The surface of the Methanomicrobia cell division protein SepF covered by this nanobody combines helical stretches, carrying both charged and hydrophobic side chains, with neighbouring loops. All structures and binding outcomes here are model predictions, so experiments might show something different.

Target sequence: MANKGIIGKLFGSKPADGLDDYTEINLEEIEEAQGSGPAETYVRVGELASLGQIPELKREIYNGNIVIADITPIKGDSLTRDRALKDLKQVALDVSGDIAMINDNQVVVTPMSIKIDRTKFTSK

Starting nanobody: EVQLVESGGGLVQAGGSLRLSCAASGSISNTIFVGWYRQAPGKQRVVVASIYGNGIIKYSNSVKGRFTISRDNAKNTVYLQMNSLKPEDTAVYYCWLFDSDDSSYWGQGTQVTVSS

A model of the two together, with the target as the first chain:
Amino acid sequence: MANKGIIGKLFGSKPADGLDDYTEINLEEIEEAQGSGPAETYVRVGELASLGQIPELKREIYNGNIVIADITPIKGDSLTRDRALKDLKQVALDVSGDIAMINDNQVVVTPMSIKIDRTKFTSK
Amino acid sequence: EVQLVESGGGLVQAGGSLRLSCAASGSISNTIFVGWYRQAPGKQRVVVASIYGNGIIKYSNSVKGRFTISRDNAKNTVYLQMNSLKPEDTAVYYCWLFDSDDSSYWGQGTQVTVSS
């Protein structure tokens, strides 16, 4: 492992060479363990392309869900972006939840009791 | 237009109990979030108990284990049972409802005073 060179070290120098194509993840065991009913909480993932989508995101939070929003479509319009983030921050404050940018393009908003840990667990 | 009326506040000694009611003038069956908030003198209004649209109930750490939120859709009423009251629970308590059509409503508040 240590002598795989820089590429191996960068990619974890690992046994994934036989999996050049991504192996399809078989979700059958996970789906069976979950059962067929609705979940208590969902992680909702979406793209935030306009301020007109903010009400839908707010409803997801008040329904008790976690939202991950891709703000790439509005990132270049600083006025729209700042207004969107201000509105989302207010929703998080209203429920004593949390909000964070987890990278340059994605914001996470959570209801109460779910905090976003800003310390990355895999790197510094 | 829905009106909310809180009741059940008052003066109580530390260790006592109070039950707050929030009566709505209309149906709350379309409400997707209900919350009890409190505002102590000089402080911000903060949520202490809530029922989310998915049915999950949350409490702030300061009241968890002592307060219980509930709702009765047939009576259009939200409740907050407050046990083991402490002087730091002294505040005006408000209920807030958020409906599926994005309308929201505040009650006028009820004073809770906990004497040491």

Numbering is sequential along each chain, not by an antibody scheme. At the start, binder I32 and F33 in CDR1 and W96 and F98 in CDR3 surrounded target Y62. CDR2 lay against the target around E40, N63 and M112, while framework Y37 hydrogen-bonded to the backbone of target D94.

## Trial 1: G53L and I56N

The CDR2 mutations G53L and I56N gave a far poorer predicted binder than the start. Binder G53 had made a backbone hydrogen bond with target Y62, and I56 had touched target E40. The variant could not be placed reliably. Leucine may crowd a close backbone approach, but neither mutation was tested alone.

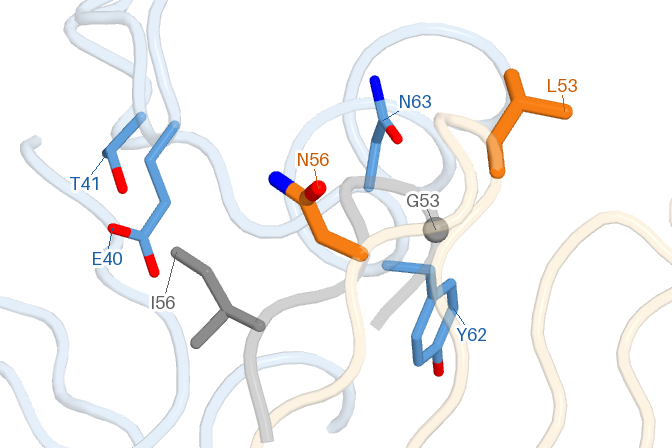
G53L and I56N near target E40, T41, Y62 and N63, with old side chains gray, new ones orange and target residues blue. Each close-up shows one of several predicted models, with close polar atoms joined by dashes; the description keeps to bonds found in a majority of the models.

## Trial 2: Y52F and F98Y

With Y52F in CDR2 and F98Y in CDR3, the modelled interface improved, and this became the best design so far. Binder F52 kept most of the tyrosine's contacts, including target Y62, V95 and P111, but lost I61 and the hydrogen bond to the M112 backbone. Binder Y98 reached target K58 as well as Y62.

Nearby, the binder S100 backbone gained a hydrogen bond to target R59, while binder D102 lost its salt bridge to that arginine. Either mutation could account for the gain.

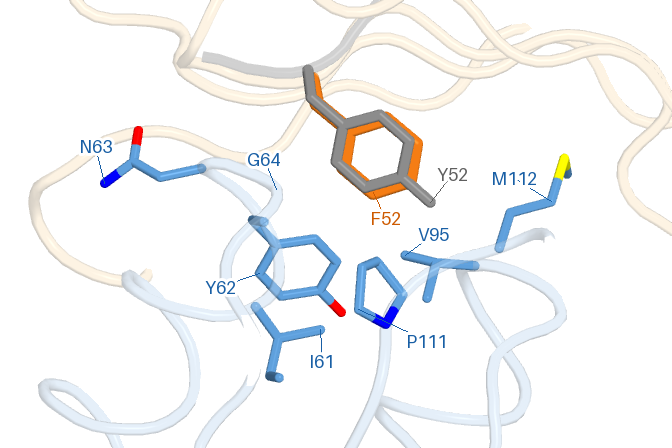
Y52F among target I61 to G64, V95, P111 and M112.

## Trial 3: Y59F

Y59F in CDR2 left predicted affinity essentially unchanged and was not kept. Both rings only grazed target M112, suggesting that the hydroxyl contributed little.

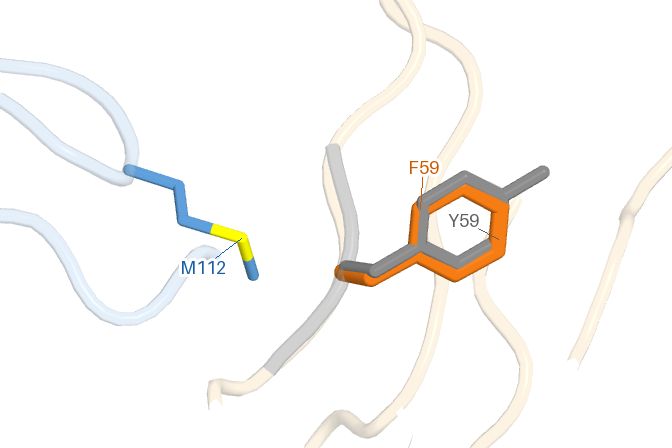
Y59F beside target M112.

## Trial 4: N54H and W96I

Combining N54H in CDR2 with W96I in CDR3 ranked far worse than the best design so far. Binder N54 had hydrogen-bonded to the backbones of target E40 and N63, whereas histidine merely rested against N63. Binder W96 had touched target Y62 and D94, but the smaller isoleucine found no stable partner. Binder Y37 also lost its hydrogen bond to target D94, so the damage may have been shared between sites.

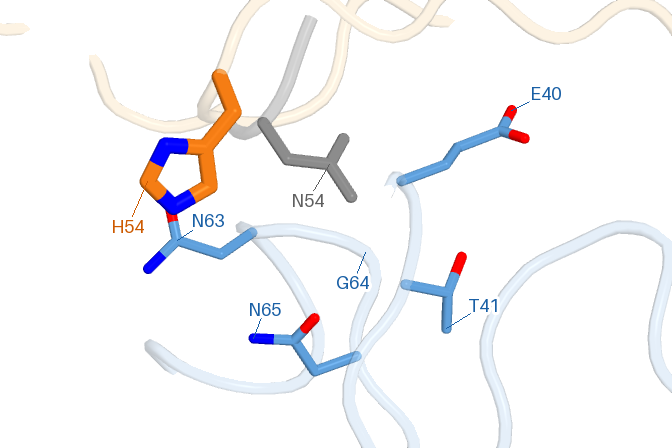
N54H near target E40, T41 and N63 to N65.

## Trial 5: Y59H and D102M

Predicted affinity was much lower with Y59H in CDR2 and D102M in CDR3. Binder position 59 stayed peripheral. Methionine at 102 still touched target P55 but could not replace the aspartate's salt bridge to target K58, and binder Y98 lost that lysine too. The missing negative charge is a plausible cause, though the histidine may have contributed.

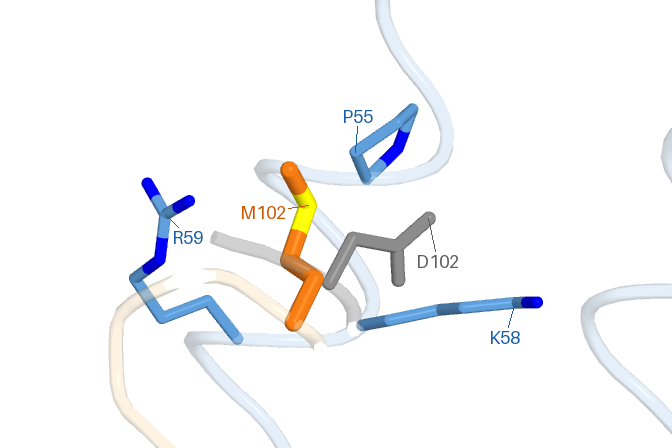
D102M beside target P55, K58 and R59.

## Trial 6: N54I and Y98M

N54I in CDR2 plus Y98M in CDR3 made a far poorer predicted binder. No dependable bound arrangement emerged, so the new contacts are unknown. Chemically, the pair removed an amide that had bonded to the target backbone and a ring that had lain against target K58 and Y62.

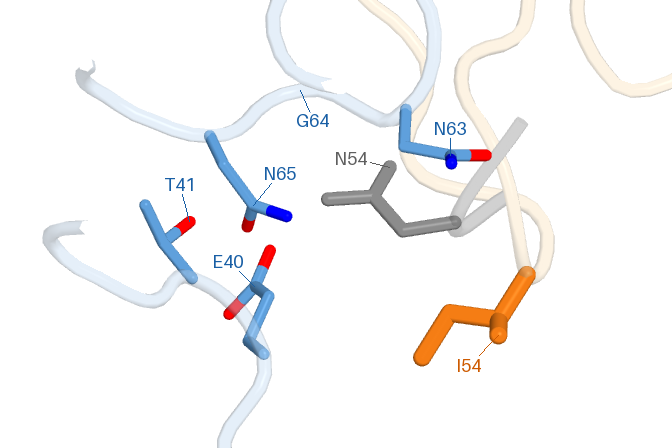
N54I with target E40, T41 and N63 to N65.

## Trial 7: N54F

On its own, N54F ranked worse. Phenylalanine still touched target N63, but the hydrogen bonds to the E40 and N63 backbones disappeared. Exposed backbone is polar, and a hydrophobic ring apparently could not make up for a small, well-placed amide.

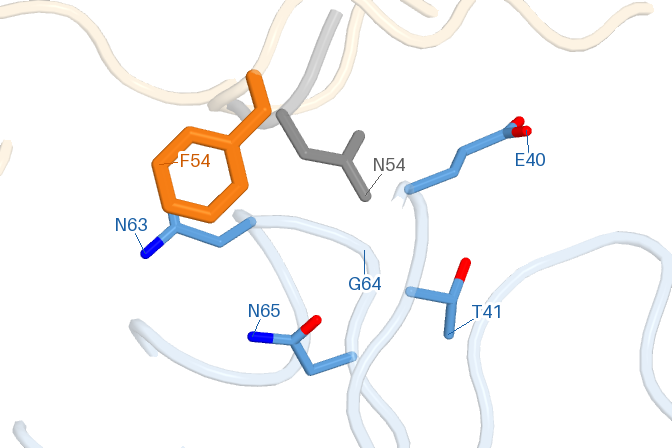
N54F facing target E40, T41 and N63 to N65.

## Trial 8: I56N and W96R

I56N in CDR2 with W96R in CDR3 was expected to enhance affinity, and both were carried forward. Binder N56 exchanged contact with target E40 for a hydrogen bond to T41. Binder R96 retained the tryptophan's contacts with target Y62 and D94, adding a hydrogen bond to the former and a salt bridge to the latter.

Arginine offers both reach and a charge complementary to aspartate, although the credit cannot be divided between the mutations. Since I56N was tolerated here, G53L looks the likelier problem in trial 1.

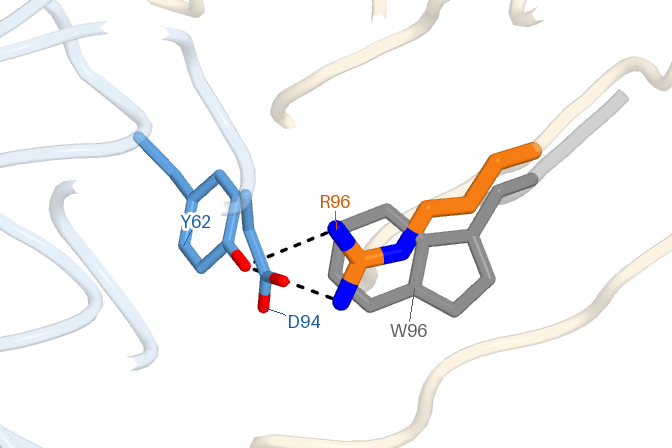
W96R with target Y62 and D94.

## Trial 9: F33M and S100R

After F33M in CDR1 and S100R in CDR3, the modelled interface deteriorated. Binder F33 had spanned target Y62 and V95, while methionine reached only Y62. Binder R100 preserved the backbone hydrogen bond to target R59 but gained nothing. Binder Y37 and Y98 also lost packing against target D94 and K58, respectively. Looser packing may explain the result, without showing which mutation caused it.

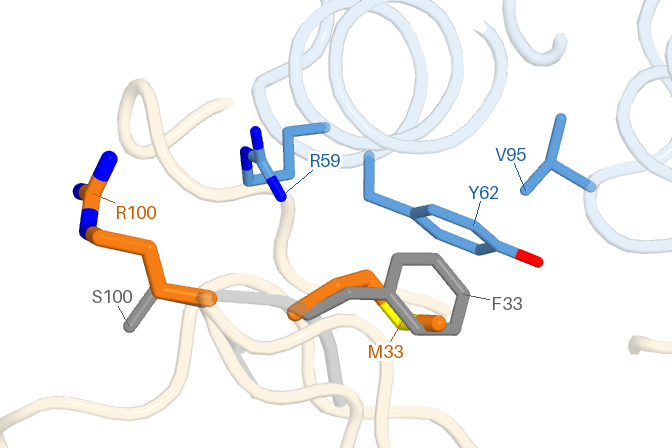
F33M and S100R near target R59, Y62 and V95.

## Trial 10: K58W

K58W in the binder's CDR2 produced a better predicted binder, which became the best design so far. The lysine had touched target M112 and S113. Tryptophan lay against target S96 and M112 and hydrogen-bonded to S113. Its broad ring, with a polar NH, seems suited to this mixed surface, enough to outweigh the loss of binder V47's contact with target M112 and binder N54's contacts with target G64.

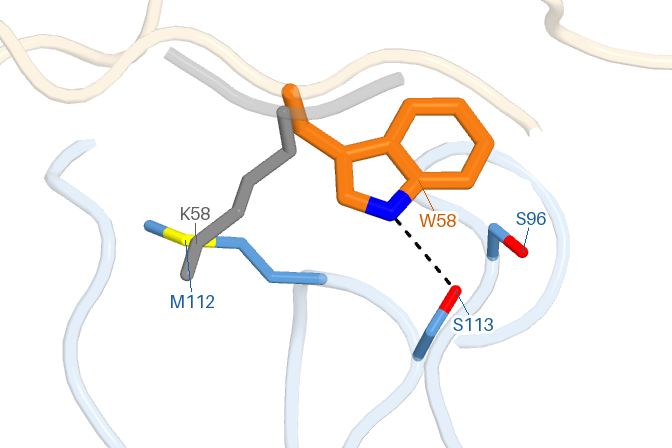
Binder K58W against target S96, M112 and S113.

## Trial 11: Y98S

The CDR3 mutation Y98S lowered predicted affinity. In the best design so far, the tyrosine covered target K58, R59 and Y62. Serine reached only Y62, and binder R96 lost its packing against that ring. Serine was probably too small to span this helix face.

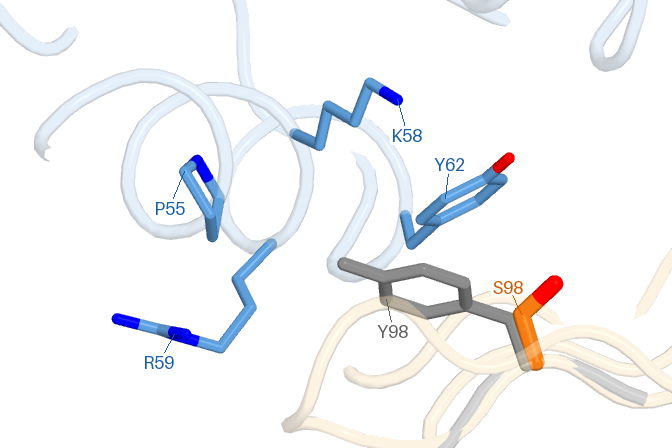
Y98S beside target P55, K58, R59 and Y62.

## Trial 12: I32V and Y98R

The variant carrying I32V in CDR1 and Y98R in CDR3 ranked worse. Binder I32 had leaned on target R59 and Y62, whereas the shorter valine only brushed Y62 and N63. Binder R98 kept target Y62 but brought positive charge close to target K58. Both reduced packing and repulsion may have mattered.

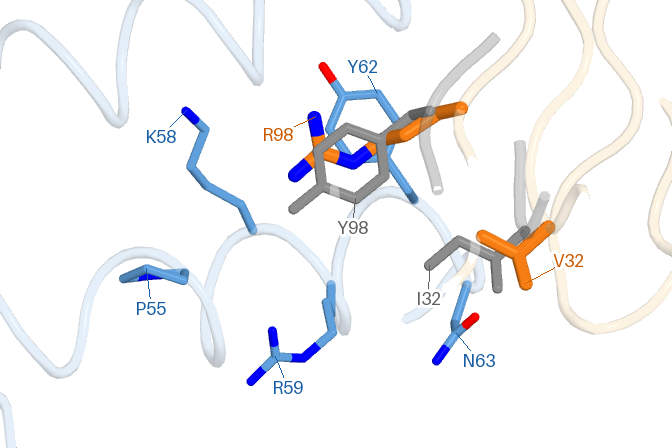
I32V and Y98R with target P55, K58, R59, Y62 and N63.

## Trial 13: Y98R

Y98R alone was expected to reduce affinity, so the valine was not needed for a setback. Arginine again sat near target K58 and gave up the tyrosine's packing against K58 and R59. Binder R96 also lost packing against target Y62 and D94. A neutral ring appears to fit this basic patch better than another positive charge.

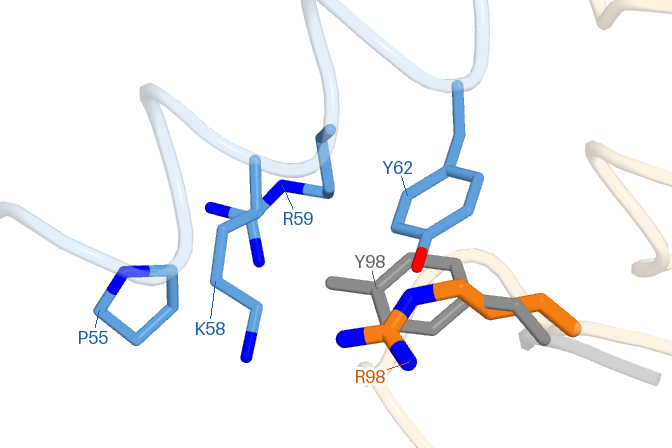
Y98R near target P55, K58, R59 and Y62.

## Trial 14: N54Y and R96I

With N54Y in CDR2 and R96I in CDR3, the modelled interface deteriorated sharply. Binder Y54 reached target Y42 and kept the backbone-to-backbone bond with N63, but the asparagine's side-chain hydrogen bonds were gone. Isoleucine at 96 again made no lasting contact, forfeiting target Y62 and the D94 salt bridge. As in trial 4, both sites were disturbed together.

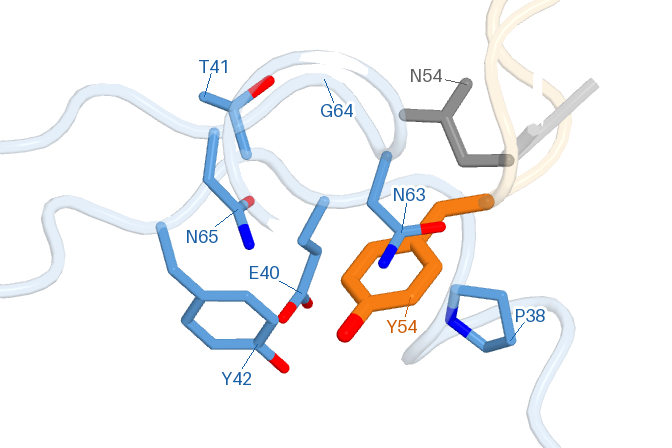
N54Y among target P38, E40 to Y42 and N63 to N65.

## Trial 15: G53S and Y98D

G53S in CDR2 together with Y98D in CDR3 ranked far worse. The variant's placement was too uncertain for contacts to explain this. Aspartate might seem a match for target K58 and R59, but it removed the ring that had covered them, and serine may have disturbed the glycine's backbone bond to target Y62.

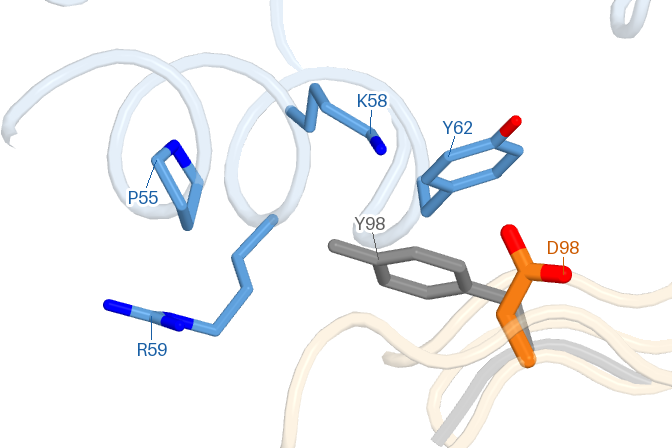
Y98D, laid onto the earlier design's pose, with target P55, K58, R59 and Y62.

## Trial 16: I32R

I32R in CDR1 yielded a poorer predicted binder. Arginine lost the isoleucine's contact with target Y62 and lay against the like-charged target R59. Binder Y98 also lost target K58 and R59. A new salt bridge from binder D102 to target R59 apparently did not compensate.

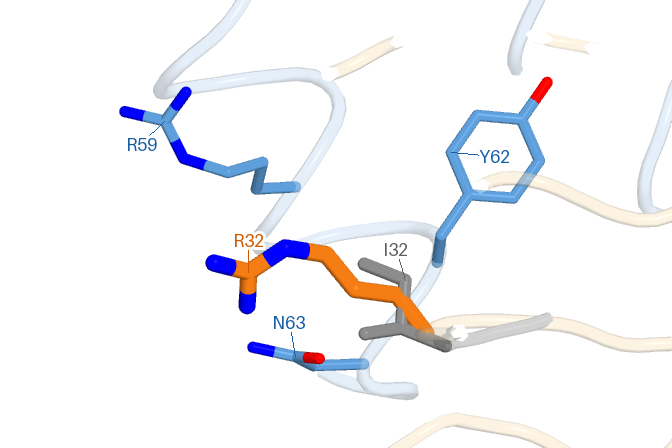
I32R beside target R59, Y62 and N63.

## Trial 17: F52W

Predicted affinity was lower with F52W in CDR2. Tryptophan kept most of the phenylalanine's partners, gaining target I61 and losing N63. Elsewhere, binder V47 and R96 lost packing against target S96 and D94, respectively. The larger ring may have shifted the surrounding interface.

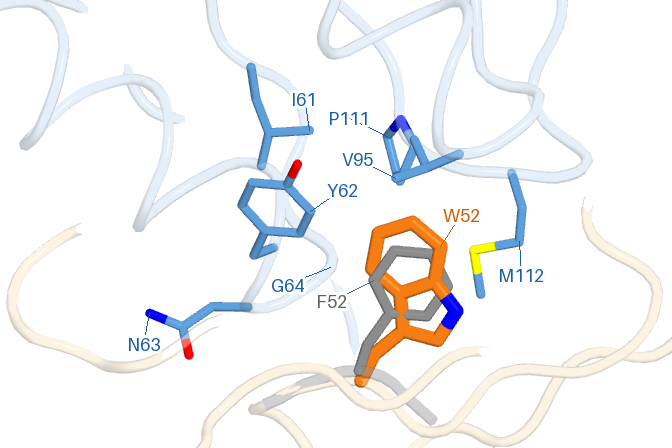
F52W among target I61 to G64, V95, P111 and M112.

## What this surface favors

The best design overall came from trial 10. It carried Y52F, I56N, K58W, W96R and F98Y, ranked far better than the start and had a confidently predicted interface.

Final nanobody: EVQLVESGGGLVQAGGSLRLSCAASGSISNTIFVGWYRQAPGKQRVVVASIFGNGNIWYSNSVKGRFTISRDNAKNTVYLQMNSLKPEDTAVYYCRLYDSDDSSYWGQGTQVTVSS

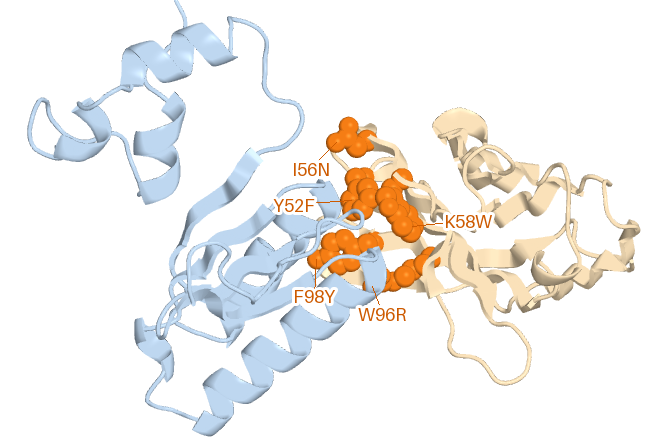
The final complex, with the target pale blue, the binder pale orange and side chains that differ from the start as orange spheres.

The predictions favor enclosing target Y62 with binder I32, F33, F52 and Y98, with a ring smaller than tryptophan at 52. Along the target loops, they favor binder G53 and N54 for backbone hydrogen bonds, N56 beside target T41, and W58 across target S96, M112 and S113. They also favor complementary charges: binder R96 at target D94, and binder D102 at target K58. Several of these preferences rest on paired mutations, while single mutations support those at binder positions 32, 52, 54, 58 and 98.

On the binder, the predictions argue against positive charge at 32 or 98, shrinking 98, or replacing the amide at 54 with a ring. More tentatively, they discourage isoleucine at 96 and adding a side chain at 53.